Mutating a minibinder against a bacterial phosphoribosyltransferase

The target was a phosphoribosyltransferase family protein from Alphaproteobacteria, possibly a single domain of it. Its site consisted of a strand and the loop that follows it, beside a helical surface mixing small hydrophobic side chains with charged ones. All structures and effects described here came from computation, and none was measured by experiment.

Target sequence: ALESLYAIPCKTLHAAPLLADWIRAEVEAPLIIGPDVESEQWVAAVAARVGAPHVVLSKQRLGDREVRIGLPDLAAHRGRRTVLIDDIASSGRTLVAAAEALGLQGFAPPVCVVVHAVFGDDALARLQAVAQQIVSTDSIPHPTNAIWLAPLIAGRRP

Starting binder sequence: MKKRKAKARIIRPFDDRYASLLVETDDGPFVVVTEVDKKEGNYLIFKIKLDDGTILTVKYKLQ

A model of the two together, with the target as the first chain:
Amino acid sequence: ALESLYAIPCKTLHAAPLLADWIRAEVEAPLIIGPDVESEQWVAAVAARVGAPHVVLSKQRLGDREVRIGLPDLAAHRGRRTVLIDDIASSGRTLVAAAEALGLQGFAPPVCVVVHAVFGDDALARLQAVAQQIVSTDSIPHPTNAIWLAPLIAGRRP
Amino acid sequence: MKKRKAKARIIRPFDDRYASLLVETDDGPFVVVTEVDKKEGNYLIFKIKLDDGTILTVKYKLQ
């Protein structure tokens, strides 16, 4: 099918399976969390492949640098390990605000999984203060890289 | 002249440039990570602008 015919430009569009495979292998009983409604289809695709529930947060952007995250009601998911996913993390503010909001709701620090780790050392340090683990694909060289974009020979059977 | 009720407090300062804040409004609470507006003596000043134009100011005393 189409996913077997992809080229380099398609890697960004197909990152969801790679994130999902990493999460399924590395995180027990995850809850997949996206930053906003606009990402929900992508978040749901990751969650479906993991076999886990998903939630999207209420994100509002005001001005160039301010991101607001509403406090979620996640009582139905108590006990799960929260996994924040995002495709581009430039300043880290979204992920930090999301992690803080989850902490206010009583969850342990989340695992953060991003496709493009654009953020620098200062933003990484702030995120490390509120997250259990931060991993990214190797789309951009970064200390958090742990998910490799090289194609997998998935589903190959004799 | 009834103003919307809102208040803000610091959850966590990260350095002398950023902090996460909890903002409570009558539409519900939210978290924001924001940059220092200015430093005044031994205080960091943060400002949050709400949808109706209201500006909340939070002072954080440096230790």
């Amino acid at each position: 099918a189409l996913e077997s015919l992809y080229a380099i430009p398609c890697k960004t569009l197909h990152a969801a399976p790679l994130l999902a495979d990493w999460i399924r292998a590395e995180v027990e009983a995850p809850l997949i969390i996206g930053p906003d409604v606009e990402s929900e289809q992508w978040v749901a695709a990751v969650a479906a492949r993991v076999g886990a529930p998903h939630v999207v947060l209420s994100k509002q952007r005001l001005g160039d640098r301010e991101v607001r995250i509403g406090l979620p009601d996640l009582a139905a998911h108590r006990g799960r390990r929260t996994v924040l996913i995002d495709d581009i993390a430039s300043s880290g503010r979204t992920l930090v605000a999301a992690a803080e909001a989850l902490g206010l709701q009583g969850f342990a620090p989340p695992v953060c999984v991003v496709v493009h780790a654009v953020f620098g050392d200062d933003a990484l340090a702030r995120l490390q203060a509120v997250a259990q683990q931060i991993v990214s694909t190797d789309s951009i060289p970064h200390p958090t890289n742990a998910i490799w974009l090289a194609p997998l020979i998935a589903g190959r059977r004799p | 002249m009834k103003k919307r009720k809102a208040k803000a407090r610091i959850i966590r300062p990260f350095d002398d440039r950023y902090a996460s804040l909890l903002v409570e409004t009558d539409d519900g609470p939210f978290v924001v990570v924001t940059e220092v507006d200015k430093k005044e003596g031994n205080y960091l000043i943060f400002k949050i602008k709400l949808d109706d134009g209201t500006i909340l100011t939070v002072k954080y005393k440096l230790q």

The binder had 63 residues, so every residue named here with a higher number belongs to the target. In the starting model, the binder's third strand paired with the target backbone at Ile69 and Leu71, while its first two strands and the loop between them faced the helices. Each mutant was compared with the parent sequence, meaning the best design up to that point.

The first mutant combined Tyr18Phe and Glu35Gln. Binder loop residue Tyr18 had rested against target Arg93 and Arg126, and Glu35, in the third strand, had formed a salt bridge with Arg93. The predicted verdict was neutral, and the parent was kept. Phe18 touched the same arginines, while Gln35 hydrogen-bonded to Arg65 instead. The tyrosine hydroxyl seemed dispensable, and the new hydrogen bond may have offset the lost bridge.

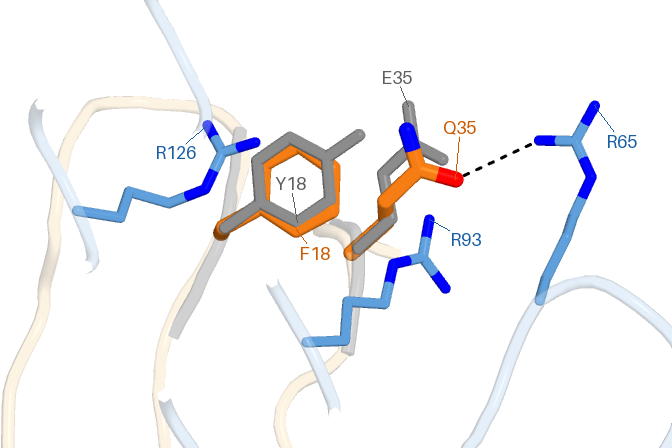
Tyr18Phe and Glu35Gln near target Arg65, Arg93 and Arg126, with old side chains in gray, new ones in orange and target residues in blue. These views use one predicted model apiece and draw its polar contacts as dashes; only those that persist from model to model count as bonds in the text.

Next came Tyr18Met with Val32Ser. Tyr18 had lain against Arg93 and Arg126, and Val32 against Glu66 and Arg68 of the target strand. Carrying both, the binder was predicted to interact more strongly, and it became the parent sequence. Met18 kept the arginine contacts, and Ser32 hydrogen-bonded to Glu66. Binder Val33 gained a backbone hydrogen bond with Val67 and Thr34 settled against Glu66, although Arg17 came near the like-charged Arg126. A small hydroxyl plausibly suited this polar surface and let the strands pair further, but neither mutation was tested alone.

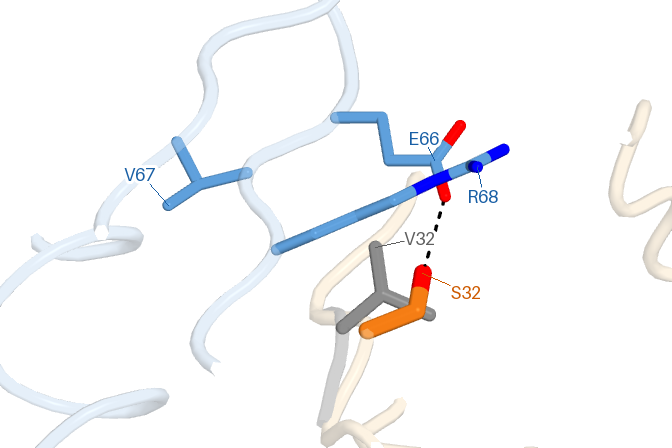
Val32Ser beside target Glu66, Val67 and Arg68.

Val31Thr and Val33Tyr altered the helix-facing side of the third strand. Val31 had touched target Ala97, Glu100 and Ala101, and Val33 had touched Arg93, Val96 and Ala97. Modelled binding was judged worse. Strand pairing survived, and Thr31 added hydrogen bonds to the backbone of Ile69 and Ala97. However, binder Arg17 lost its salt bridge with Asp122, and Met18 and Glu35 stopped packing on Arg93. The bulky tyrosine may have displaced its neighbours.

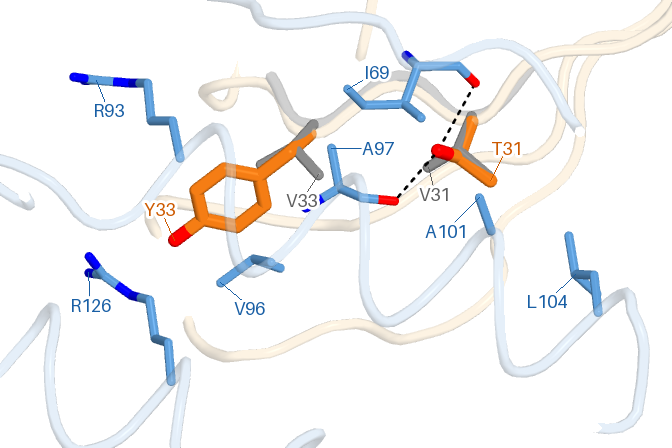
Val31Thr and Val33Tyr among target Ile69, Arg93, Val96, Ala97, Ala101, Leu104 and Arg126.

Arg12His was paired with Leu22Lys. Arg12, in the first strand, had bridged to target Glu100 and leaned on Val130, while Leu22, in the second, had only grazed Leu71 and Leu104. The computed verdict was neutral, so the parent stayed. His12 hydrogen-bonded to Glu100 and still reached Val130, apparently an adequate substitute. Lys22 packed against Leu104, while binder Pro29 lost its backbone hydrogen bond with Leu71.

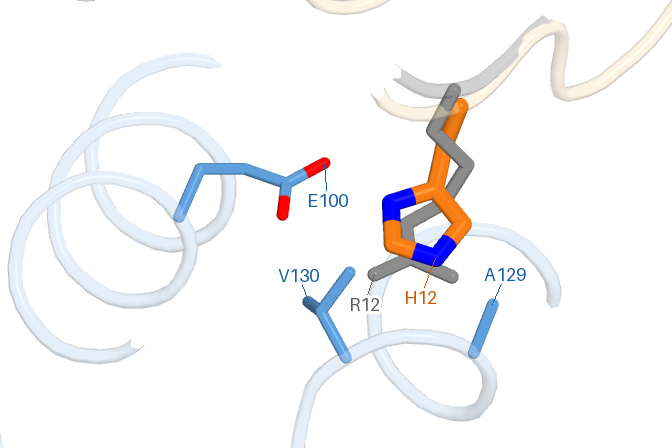
Arg12His with target Glu100, Ala129 and Val130.

The next mutant carried Asp15Leu and Phe30His. Loop residue Asp15 had formed a salt bridge with target Arg126, close to the like-charged Asp122, and Phe30 had lain against Arg68. The predicted interaction was far weaker than the parent's. The binder could not be placed reliably, leaving no contacts to interpret. Losing either the charge pair or the phenyl ring could have been responsible.

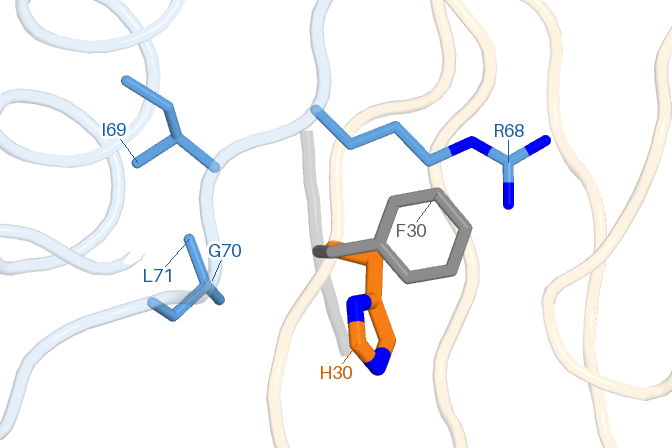
Phe30His, laid onto the parent's pose, with target Arg68, Ile69, Gly70 and Leu71.

Ile11Ser and Phe30Ala shortened two hydrophobic side chains. Ile11 had brushed target Glu100 and Leu104, and Phe30 had covered Arg68. Predicted binding was judged far worse, and no dependable pose emerged. Alanine cannot cover an arginine as a ring can, though the serine might also have weakened the binder's own sheet.

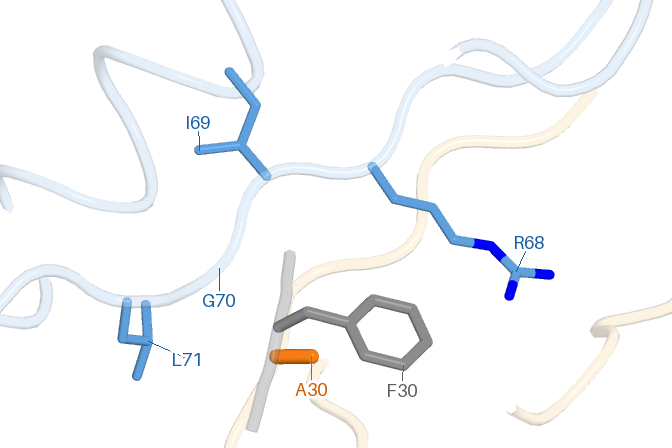
Phe30Ala, superimposed on the parent's pose, near target Arg68, Ile69, Gly70 and Leu71.

Phe14Leu, Arg17Phe and Pro29Ile followed. Loop residue Phe14 had sat against target Val96, Arg126, Ala129 and Val130, Arg17 had bridged to Asp122, and Pro29 had packed and paired with Leu71. The modelled verdict was a loss. Leu14 no longer reached Ala129 or Val130, and Phe17 made no lasting contact. Because Ile29 preserved the contacts with Leu71, the loop mutations were the likelier cause.

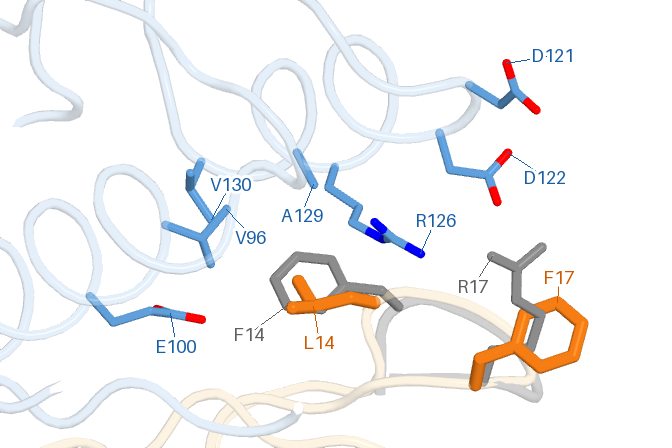
Phe14Leu and Arg17Phe with target Val96, Glu100, Asp121, Asp122, Arg126, Ala129 and Val130.

Another mutant combined Ser32Val, Thr34Ser and Ile48Phe. Ser32 had hydrogen-bonded to target Glu66, Thr34 had touched Glu66 and bonded to the Arg65 backbone, and Ile48, in the fifth strand, had skimmed Glu66 and Arg68. This binder was expected to interact far more weakly. Phe48 packed on Glu66, but Val32 only brushed Val67, Ser34 lost steady contact, and Pro29 lost its hydrogen bond to Leu71. The strand pairing appeared to have loosened at both ends.

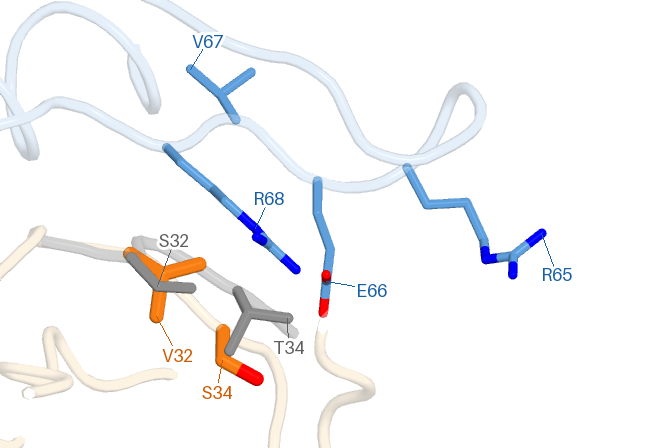
Ser32Val and Thr34Ser along target Arg65, Glu66, Val67 and Arg68.

Phe14Ile came with the reversion Met18Tyr. Phe14 had spanned the target patch around Val96 and Val130, and Met18 had touched Arg93 and Arg126. Computed binding was judged worse. Tyr18 kept both arginine contacts and Ser32 gained packing on Glu66, but Ile14 touched only Arg126, and binder Glu35 parted from Arg93. Like leucine, isoleucine seemed too short to span the patch.

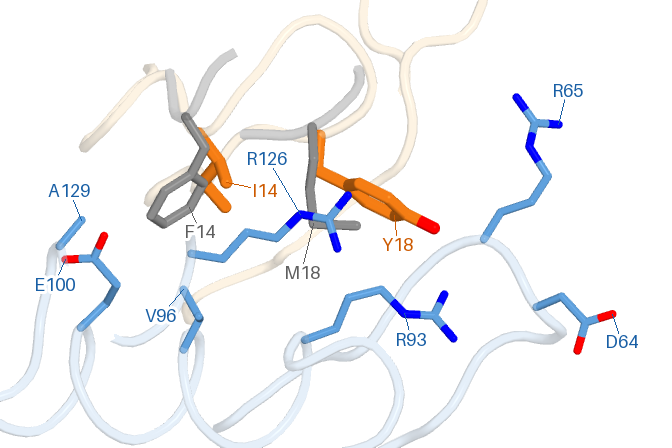
Phe14Ile and Met18Tyr with target Asp64, Arg65, Arg93, Val96, Glu100, Arg126 and Ala129.

Arg12Lys was then tried with Leu50Tyr. Arg12 had engaged target Glu100 and Val130, while Leu50, in the fifth strand, had scarcely touched Arg68. The predicted verdict was a large loss. Lys12 kept Val130 but lost Glu100, and Tyr50 remained marginal. Since histidine had been tolerated at position 12, hydrogen-bonding geometry may have mattered more than charge, although an effect of Tyr50 on the fold could not be excluded.

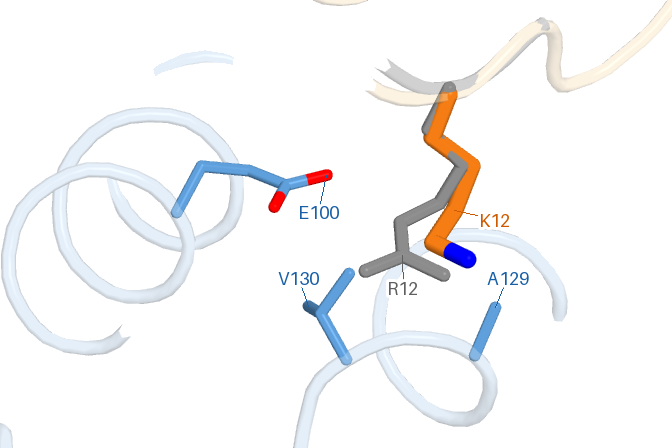
Arg12Lys near target Glu100, Ala129 and Val130.

Arg17Val and Pro29Val introduced two valines. Arg17 had paired with target Asp122 while lying near Arg126, and Pro29 had met Leu71. The modelled interaction was far weaker than the parent's, with no trustworthy placement. Valine could not replace the salt bridge, but neither had phenylalanine in a mutant that kept its pose, so the size of the loss went unexplained.

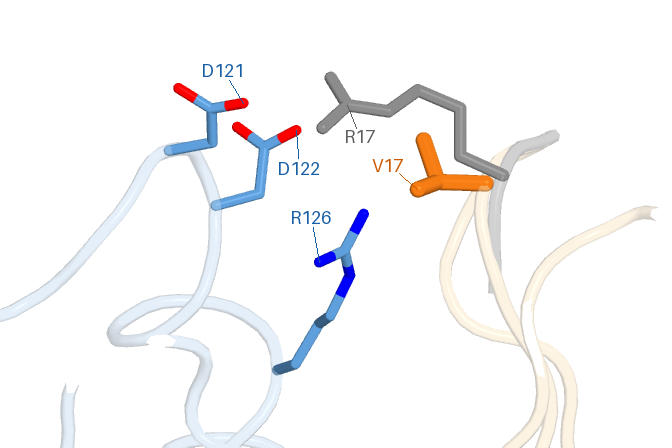
Arg17Val, laid onto the parent's pose, with target Asp121, Asp122 and Arg126.

Phe14Asp, Pro29Gln and Ser32Asn were made together. Phe14 had occupied the helical patch, Pro29 had rested on target Leu71, and Ser32 had bonded to Glu66. Predicted binding was judged far worse, and the complex could not be modelled with confidence. A carboxylate on a largely hydrophobic patch was a likely cost, though the other mutations may have contributed.

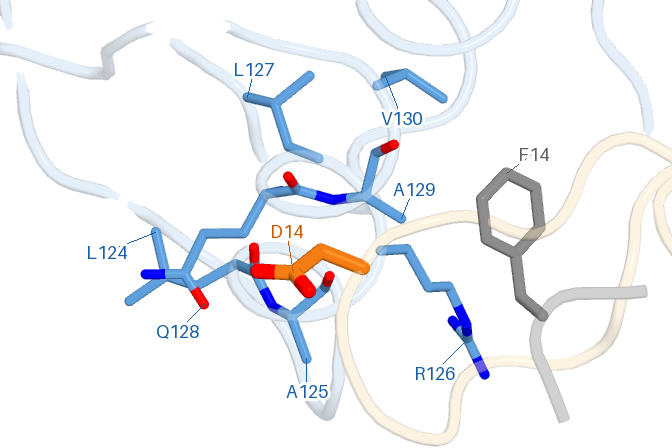
Phe14Asp, superimposed on the parent's pose, beside target Leu124, Ala125, Arg126, Leu127, Gln128, Ala129 and Val130.

Asp26Glu, Val33Ala and Val36Pro came next. Loop residues Asp26 and Val36 had made no steady target contact, while Val33 had paired with Val67 and touched Arg93, Val96 and Ala97. The computed verdict was a gain, and this mutant became the parent sequence. Glu26 stayed out of contact, Ala33 kept all but the Val96 contact, and Pro36 made a backbone hydrogen bond with Arg65. Binder Glu35 no longer packed on Arg93 and now engaged Arg65. The smaller alanine may have let the strand lie closer, or proline may have stiffened its end; the effects were not separated.

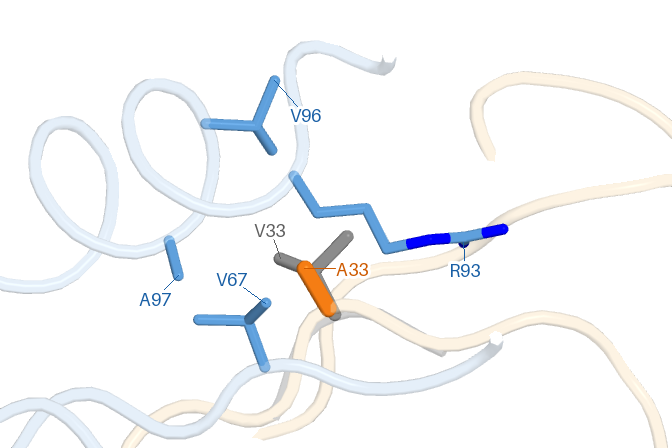
Val33Ala with target Val67, Arg93, Val96 and Ala97.

On this background, Leu22Ile was combined with Phe30Leu. Leu22 had packed against target Leu71, and Phe30 against Arg68. The binder was predicted to interact more weakly than its parent. Ile22 merely grazed Leu104, and Leu30 made only glancing contacts from Arg68 to Leu71. Since position 22 had earlier tolerated lysine, losing the flat ring over Arg68 was the likelier cause.

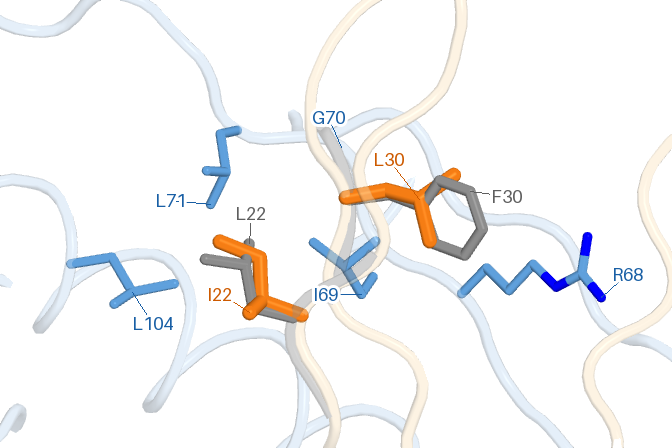
Phe30Leu and Leu22Ile with target Arg68, Ile69, Gly70, Leu71 and Leu104.

Arg12Lys returned alongside Ala33Leu and Glu35Met. Arg12 had bridged to target Glu100, Ala33 had touched Arg93 and Ala97, and Glu35 had held Arg65 by both backbone and salt bridge. Modelled binding was judged far worse. The backbone bonds at positions 33 and 35 persisted, and binder Ile11 and Leu22 gained packing on Leu104. Yet both salt bridges vanished, Lys12 left Val130, and Leu33 lost Ala97. Missing charge pairs and crowding at position 33 probably outweighed the added packing.

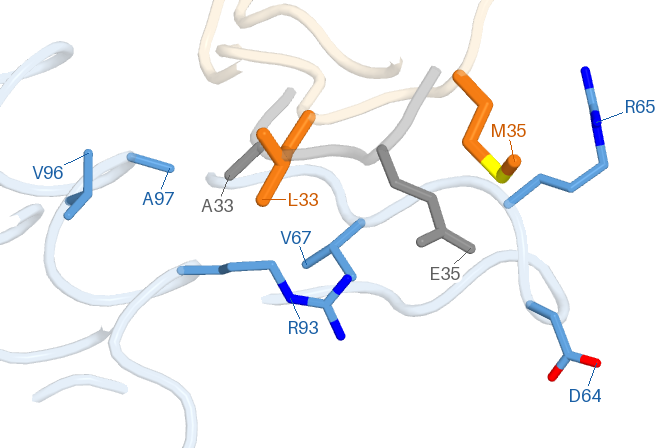
Ala33Leu and Glu35Met among target Asp64, Arg65, Val67, Arg93, Val96 and Ala97.

Phe14Leu, Phe30Leu and Glu35Asp were also combined. Phe14 had covered the helical patch, Phe30 had lain on target Arg68, and Glu35 had bridged to Arg65. The predicted verdict was a large loss, with no reliable pose. Each leucine had appeared in a weaker mutant that still docked, so their costs may have added up, perhaps worsened by the shorter reach of aspartate.

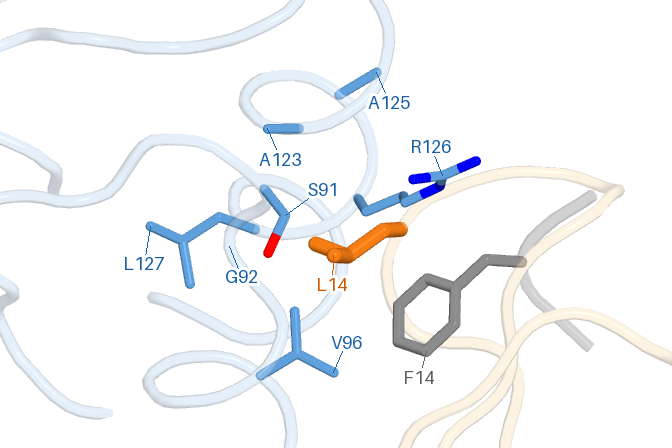
Phe14Leu, laid onto the parent's pose, with target Ser91, Gly92, Val96, Ala123, Ala125, Arg126 and Leu127.

Phe14Asp was paired with Val31Phe. Phe14 had touched target Val96, Arg126, Ala129 and Val130, while Val31 had paired with Ile69 and fitted against Ala97, Glu100 and Ala101. The expected interaction was far weaker, and the binder's position was uncertain. Aspartate presumably suited the patch poorly, and a ring at position 31 may have been too large for the space beside the helix.

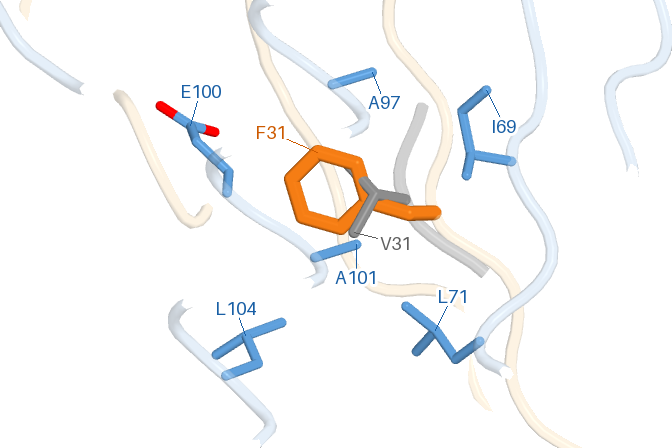
Val31Phe with target Ile69, Leu71, Ala97, Glu100, Ala101 and Leu104.

The best design overall carried Tyr18Met, Asp26Glu, Val32Ser, Val33Ala and Val36Pro. Its interface was modelled with confidence, and its predicted binding was far better than that of the starting binder.

Final binder sequence: MKKRKAKARIIRPFDDRMASLLVETEDGPFVSATEPDKKEGNYLIFKIKLDDGTILTVKYKLQ

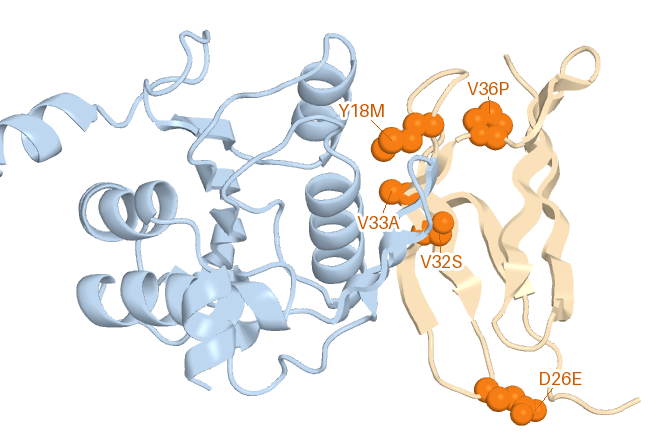
The final complex, with the target in pale blue, the binder in pale orange and side chains that differ from the start as orange spheres.

The predictions favored a binder strand paired with the target backbone from Arg65 to Leu71. Facing the helix, that strand did best with compact side chains, valine at 31 and alanine at 33. Its other face suited Phe30 over target Arg68 and the small polar Ser32 and Thr34 at Glu66. Binder Pro29 and Pro36 made backbone bonds at either end, and Glu35 and Asp37 offered negative charges to Arg65.

On the helices, the models favored an aromatic Phe14 spanning target Val96, Ala129 and Val130, with Met18 alongside and Asp15 opposite Arg126. Target Glu100 was served by binder Ser20 and by arginine, or possibly histidine, at 12. The changes to avoid were loss of the phenyl ring at 14 or 30, bulk at 31 or 33, lysine at 12, and hydrophobic replacements at 15 or 17. Because every mutant carried several mutations, these preferences remained inferences from predicted complexes.